# Changing a nanobody against a CHCC-type zinc finger protein

The target is a zinc finger CHCC-type domain-containing protein from Alphaproteobacteria.

Target sequence: MADNIVPHFHNDAGVPVIEIGSHEFMCVGANPPFDHPHVFLDLGNDNEIICPYCSTLYRYAPDLAAGEARPPECVLKDVA

Starting nanobody, numbered sequentially rather than by an antibody scheme: EVQLVESGGGLVQPGRSLTLSCAASGFTSDIHAMGWYRQAPGKQRELVAAIVGIRTRYIDSVRGRFTISRDNAKNSIYLQMNSLRPEDTALYYCARTDVDEDHDRAKMYWGQGTQVTVSS

Computed backbone of the complex, before any changes:
Amino acid sequence: MADNIVPHFHNDAGVPVIEIGSHEFMCVGANPPFDHPHVFLDLGNDNEIICPYCSTLYRYAPDLAAGEARPPECVLKDVA
Amino acid sequence: EVQLVESGGGLVQPGRSLTLSCAASGFTSDIHAMGWYRQAPGKQRELVAAIVGIRTRYIDSVRGRFTISRDNAKNSIYLQMNSLRPEDTALYYCARTDVDEDHDRAKMYWGQGTQVTVSS
């Protein structure tokens, strides 16, 4: 329970779609300090969601592990 | 209570146009994404077009034919669909992703859908 840290993703790469292996995650928009307010997004039973701050489209990819993204550079590595 | 209500679907011949409307009510957030998704028989629901702030985006198969727009006074979005093709046949859903009052979570809401059928 104490280790339920969700992955954080950004779109510095400016790709049209970020594929992700997690249903629950944070969108930060860009690497700090240019990030938008970190927003928790939950796909639920849906396959895609659009971030309401930066318009990034996230699509679930079942072949990715939790915490992974495609392209992989969209993972924010220094999550506290 | 929040609500999304789609309208404007129907049966049209290829090459013709339709305008879909989606009226939103009960939402209080200033920060949101709105868009249109579609689901053809036997396929997953897919994004068609979205609007976030002043930015619009479209999937490649509709770019140049479909236009999303918003009327903030009416809390509504529209999808102008020109040069319709049989492969555009689908149930079209209005969707909205809203940031909650604490501004740290977003939630997705769906309308009931409106059928568009493009057939000779």

Nothing here is measured; all structures and binding effects are computational predictions.

## Mutant 1

Would you rate Val99Leu/Arg105Tyr/Ala106Ser as positive, negative or null for affinity?

Prediction: Negative, most likely. In the starting CDR3, Val99 rests against target Pro52 and Tyr53, and Arg105 against target Phe40. Ala106 pairs its backbone with that of Phe40 while touching Pro52. The mutant cannot be placed reliably, so its contacts offer no explanation. The starting design remains the current lead.

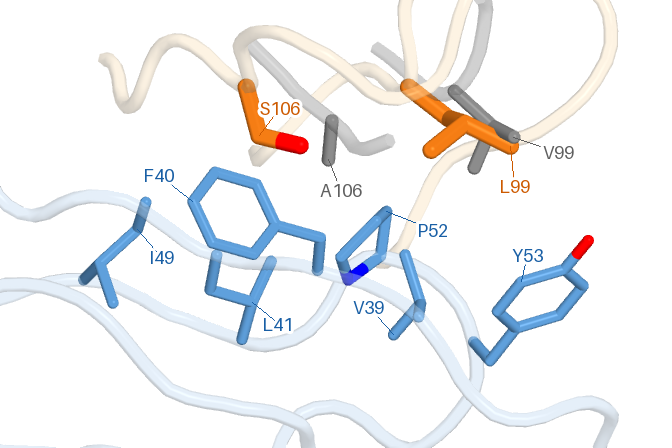
Ala106Ser and Val99Leu near target Phe40, Pro52 and Tyr53, with old side chains gray, new ones orange and target residues blue. In every panel, a dashed line is a polar contact in that particular model; some don't hold up in repeat predictions, and the text doesn't count them.

## Mutant 2

Can I order Val52Thr without worrying about losing binding?

Prediction: No, binding is expected to drop. Val52 in CDR2 lies against target Pro52 and Ser55, whereas threonine meets target Cys54. The nanobody shifts and loses hydrogen bonds to target Asn47, Glu48 and Pro16. Threonine is about the size of valine, which suggests that its hydroxyl suits this spot less well than a methyl group.

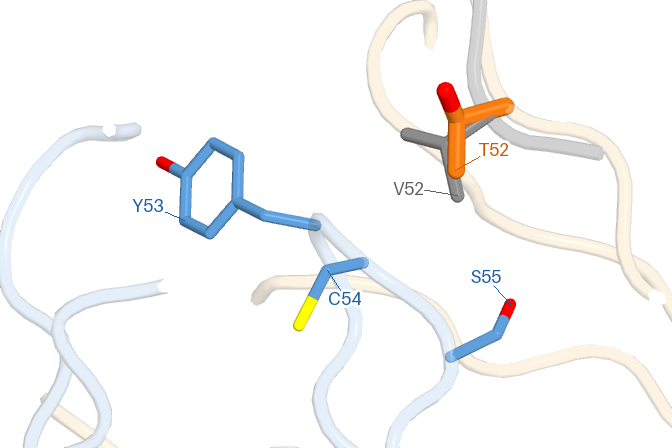
Val52Thr beside target Tyr53, Cys54 and Ser55, with the old binder laid onto the new pose.

## Mutant 3

For my report, what is the expected effect of Val52Trp/Asp104Tyr/Arg105Trp on binding?

Prediction: Expected to diminish binding. Trp52 in CDR2 leaves target Pro52 and Ser55 for Tyr53 and Cys54. In CDR3, the backbone pairing of Asp104 and the packing of Arg105 with target Phe40 both fade to glancing contact. The large rings may fit poorly, though their effects cannot be separated.

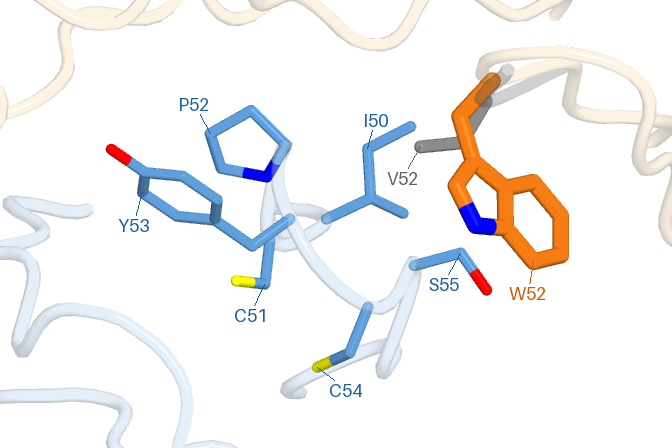
Val52Trp alongside the target stretch from Ile50 to Ser55.

## Mutant 4

Is Thr97Asn affinity-enhancing, affinity-reducing or affinity-neutral?

Prediction: Affinity-enhancing, as modelled. Thr97 in CDR3 touches target Pro52. Asparagine instead lies against target Ile49 and hydrogen-bonds to the backbone of Ile50. Its compact amide plausibly suits a strand edge, where backbone groups are available for bonding. This mutant becomes the current lead.

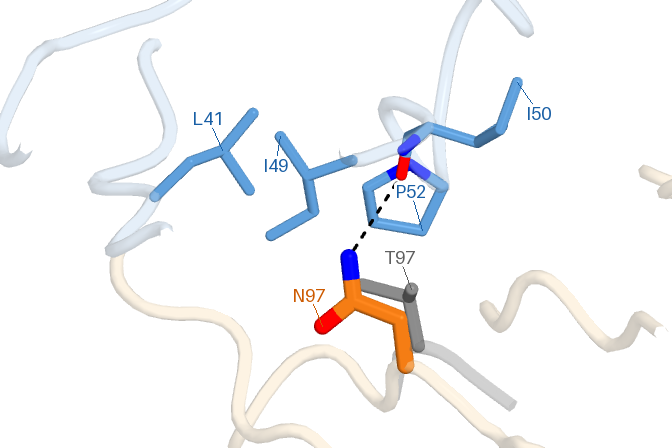
Thr97Asn among target Leu41, Ile49, Ile50 and Pro52.

## Mutant 5

Is Asn97Asp/Val99Thr/Arg105Lys predicted to bind the target more strongly?

Prediction: No, it is computed to bind far more weakly. In the current lead, these CDR3 positions meet the target at Ile49 and Ile50, at Pro52 and Tyr53, and at Phe40, respectively. No dependable pose emerges for the mutant, so any cause is conjecture. Aspartate does lack asparagine's side-chain hydrogen-bond donor, and threonine brings polarity to a nonpolar contact.

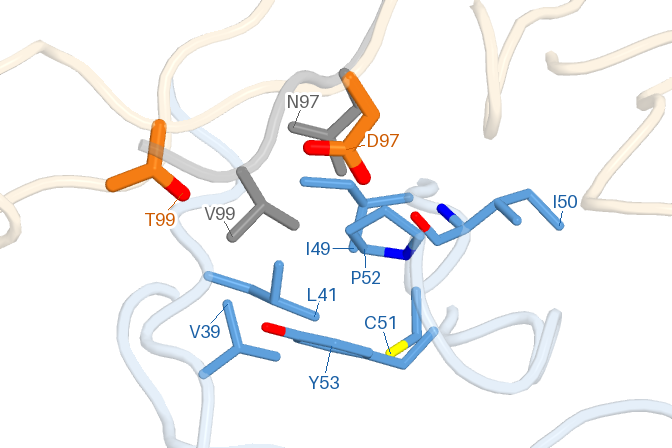
Asn97Asp and Val99Thr laid onto the earlier pose, near target Ile49, Ile50, Pro52 and Tyr53.

## Mutant 6

How does His32Val/Ala50Trp/His103Trp rate for affinity: positive, negative or null?

Prediction: Strongly negative, most likely. Trp103 in CDR3 still touches target Tyr53 but gives up histidine's hydrogen bond to it. Val32 in CDR1 loses a faint contact with target Pro52, while Trp50 in CDR2 meets target Ile50 as alanine does.

Binder Ile31 and Val52 also lose their hold on Pro52, and Ala33 on Ile50, although Asn97 now reaches Pro52. The added bulk may disturb the neighbouring packing.

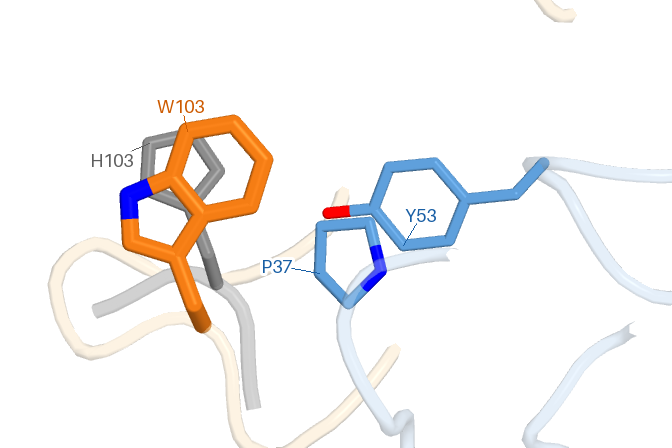
His103Trp with target Pro37 and Tyr53.

## Mutant 7

Could I order His103Glu/Asp104Phe/Ala106Pro and expect to keep binding?

Prediction: No, binding is expected to fall sharply. In the current lead's CDR3, His103 hydrogen-bonds to target Tyr53, and Asp104 and Ala106 pair with the backbone of target Phe40. The mutant has no trustworthy pose to inspect. Proline lacks a backbone NH and could break that pairing, but the other changes may contribute.

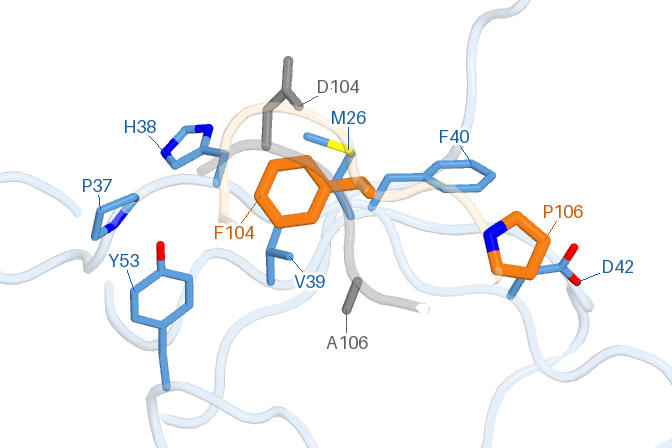
Ala106Pro and Asp104Phe laid onto the earlier pose, by target His38, Val39, Phe40 and Asp42.

## Mutant 8

Briefly, if you would be so kind, what should Val52Ser/Arg57Leu do to binding?

Prediction: Expected to diminish binding greatly. In CDR2, Ser52 hydrogen-bonds to target Tyr53 and Ser55 and touches Cys54, but valine's packing against target Pro52 disappears. Leucine at binder position 57 still touches Ser55, without arginine's hydrogen bonds to it or its contact with target Ile50. The new polar contacts apparently fail to repay these losses.

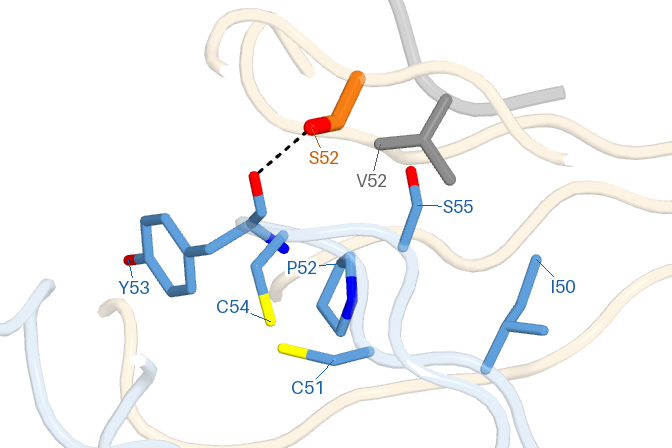
Val52Ser next to target Pro52, Tyr53, Cys54 and Ser55.

## Mutant 9

How would you categorise Val52Ser/Asp104Ser: affinity-enhancing, affinity-reducing or affinity-neutral?

Prediction: Strongly affinity-reducing, as computed. Ser104 in CDR3 keeps the backbone pairing with target Phe40. Ser52 in CDR2 stays against target Ser55 but exchanges packing on target Pro52 for a hydrogen bond to its backbone. The lost nonpolar contact is the likelier cause, since threonine and tryptophan forfeit it too, although serine is never tested alone.

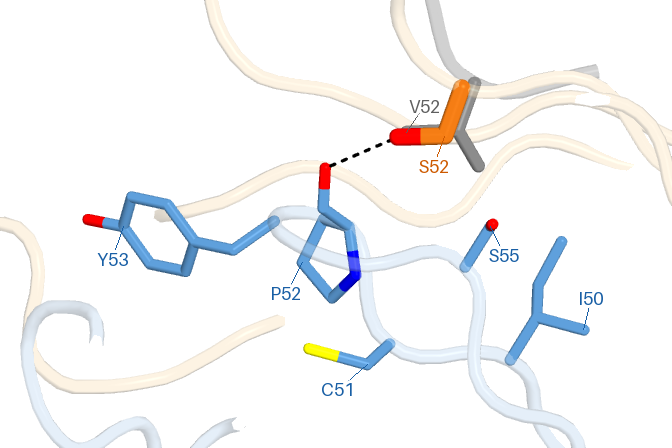
Val52Ser with target Ile50, Pro52, Tyr53 and Ser55.

## Mutant 10

Is the Asp104Asn/Met108Arg mutant predicted to bind more strongly?

Prediction: Yes, its modelled binding is stronger. Met108 in CDR3 simply rests on target Ile49. Arginine keeps that contact and adds a salt bridge to target Asp46 and hydrogen bonds to the backbones of Leu43 and Glu48. Its long stem and charged tip seem well matched to a nonpolar patch beside an acidic loop.

Asn104 preserves the pairing with target Phe40, so arginine is the likelier contributor, though neither change is isolated. Despite some lost packing on target Ile50 and Pro52, this becomes the current lead.

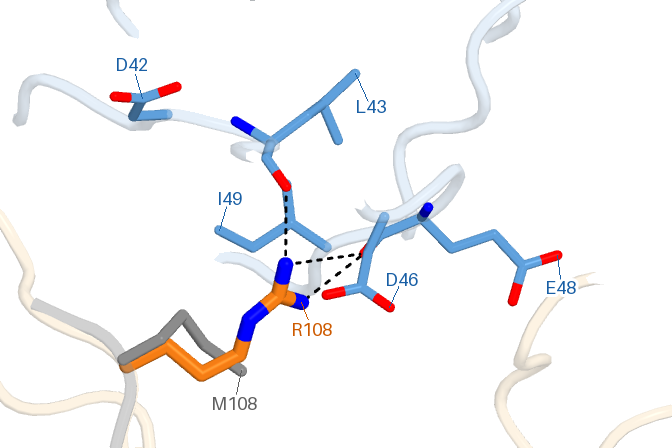
Met108Arg among target Leu43, Asp46, Glu48 and Ile49.

## Mutant 11

Is Asn97Trp positive, negative or null for affinity?

Prediction: Strongly negative, most likely. Tryptophan at this CDR3 position retains a hydrogen bond to the backbone of target Ile50 and adds packing against Ile49, Ile50 and Pro52. These contacts do not explain the decline. Crowding is one possibility, since touching more of the target need not mean fitting it better.

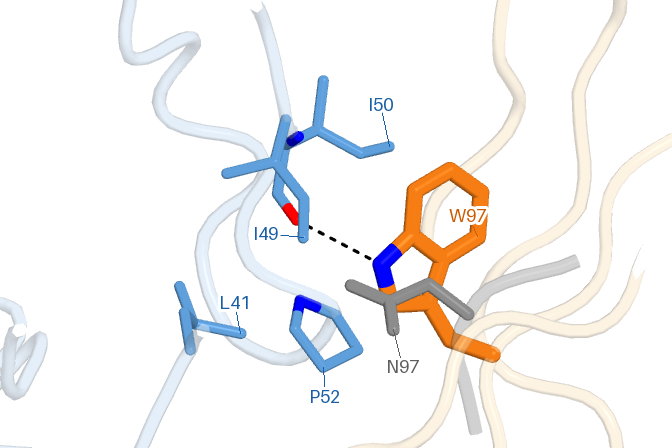
Asn97Trp beside target Leu41, Ile49, Ile50 and Pro52.

## Mutant 12

Can I order Arg57Lys/Asn97Thr/Arg105Tyr without fear of losing binding?

Prediction: Yes, binding is expected to improve. Lys57 in CDR2 keeps the hydrogen bond to the backbone of target Ser55 and lies against that residue, releasing target Pro16 and Ile50. In CDR3, the restored Thr97 trades the Ile50 backbone bond for contact with target Pro52. Tyr105 takes over the packing on target Phe40, a natural partner for an aromatic ring.

Elsewhere, binder Ile31 and Ala33 regain Pro52 and Ile50, and framework Tyr37 bonds to the backbone of target Glu48, while Ala106 leaves Pro52. The gain may reflect this overall fit, and all three changes pass into the current lead.

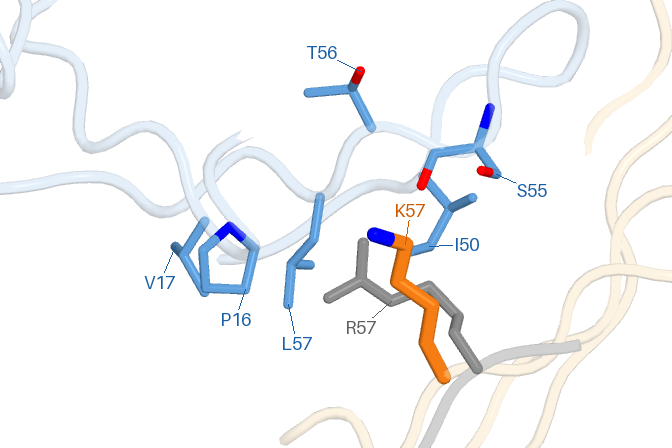
Arg57Lys near target Pro16, Ile50, Ser55 and Leu57.

## Mutant 13

I need a short answer, please: how is Thr97Met/Ala106Trp expected to affect binding?

Prediction: Expected to diminish binding greatly. Both CDR3 residues are small in the current lead, where Thr97 touches target Pro52 and Ala106 pairs with the backbone of target Phe40. The larger replacements may not fit together, but the mutant's placement is too uncertain to tell.

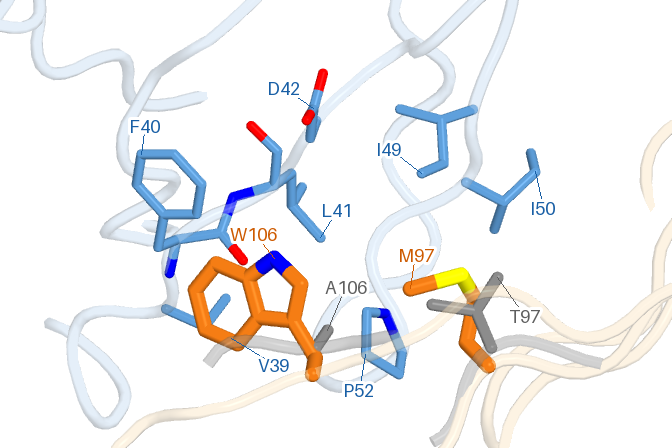
Ala106Trp and Thr97Met laid onto the earlier pose, near target Phe40, Leu41, Ile49 and Pro52.

## Mutant 14

Which describes Lys57Tyr/Asn104Gly: affinity-enhancing, affinity-reducing or affinity-neutral?

Prediction: Roughly affinity-neutral, as modelled. Tyr57 in CDR2 leaves target Ser55 to lean on target Leu57 and hydrogen-bond to Arg59. Gly104 in CDR3 still pairs with target Phe40, a backbone bond that needs no side chain. Binder Val99 gains target Val39, while Ala33 loses target Ile50 and His103 its bond to target Tyr53. Gains and losses seem to cancel, and the current lead stays.

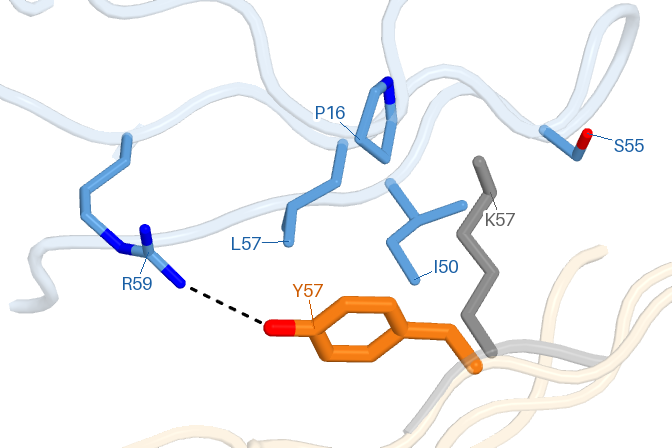
Lys57Tyr with target Ser55, Leu57 and Arg59.

## Mutant 15

Is Lys57Ile/Val99Ile/Ala106Trp predicted to hold the target more tightly?

Prediction: No, its computed binding is weaker. In CDR3, Trp106 keeps the pairing with target Phe40, extends it to Asp42, and contacts Val39, Leu41 and Pro52. However, binder Ile99 loses valine's grip on target Pro52 and Tyr53, and Ile57 in CDR2 only grazes target Ser55, without lysine's hydrogen bond. Those losses may outweigh the new contacts, or tryptophan itself may be costly.

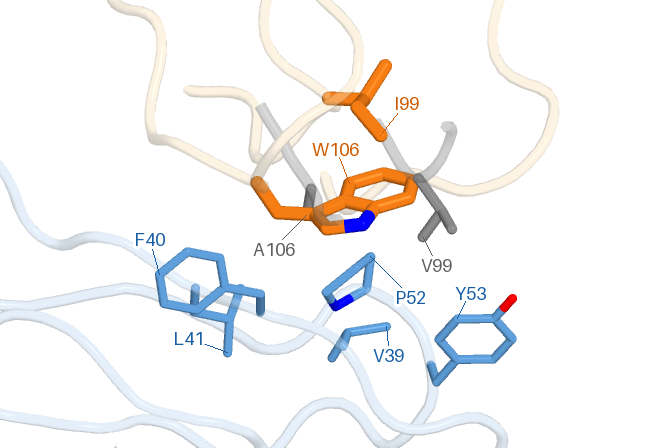
Ala106Trp and Val99Ile among target Val39, Phe40, Leu41, Pro52 and Tyr53.

## Mutant 16

Would you call Ile31Phe/Lys57Tyr positive, negative or null for affinity?

Prediction: Negative, most likely. Ile31 in CDR1 spans target Pro52 and Tyr53, whereas phenylalanine reaches only Tyr53. Binder Tyr57 again exchanges target Ser55 for Leu57 and Arg59. Because that exchange is tolerated in mutant 14, suspicion falls on the flat, rigid ring at position 31, though the comparison does not isolate it.

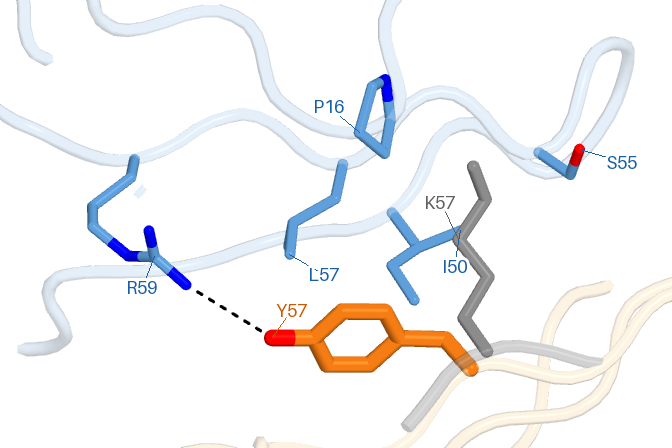
Lys57Tyr beside target Ile50, Ser55, Leu57 and Arg59.

## The resulting design

The best design is mutant 12, predicted to bind far better than the starting nanobody. It carries Arg57Lys/Asp104Asn/Arg105Tyr/Met108Arg, with position 97 back at threonine.

Final sequence: EVQLVESGGGLVQPGRSLTLSCAASGFTSDIHAMGWYRQAPGKQRELVAAIVGIRTKYIDSVRGRFTISRDNAKNSIYLQMNSLRPEDTALYYCARTDVDEDHNYAKRYWGQGTQVTVSS

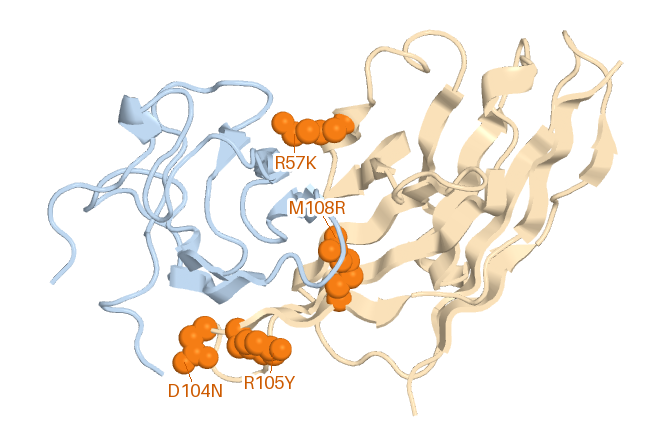
The final complex, with the target pale blue, the binder pale orange and side chains that differ from the start as orange spheres.

## What this target wants from a binder

The predictions favor compact, nonpolar side chains around target Ile50, Pro52 and Tyr53, supplied by binder Ile31, Ala33, Ala50, Val52 and Val99. The case is clearest for Val52, since every mutant replacing it fares worse. Binder His103 adds a hydrogen bond to Tyr53, and position 97 suits a small polar residue, asparagine or threonine depending on its neighbours.

At target Phe40, the favored designs pair backbones through binder positions 104 and 106. Position 104 can do so with several small residues, 106 does best as alanine, and 105 packs through tyrosine or arginine. Near target Asp46 and Ile49, the predictions favor arginine at binder position 108, supported by framework Tyr37, Gln44, Arg45, Leu47 and Trp110. Binder position 57 accommodates long, hydrogen-bonding side chains: lysine, arginine or tyrosine.

The predictions argue against tryptophan at binder position 97 and polar or bulky replacements at 52. With less certainty, because the changes come in groups, they also disfavor enlarging Ala50 or Ala106, replacing Ile31, Val99 or His103, and placing aromatics at 104 or purely aliphatic residues at 57.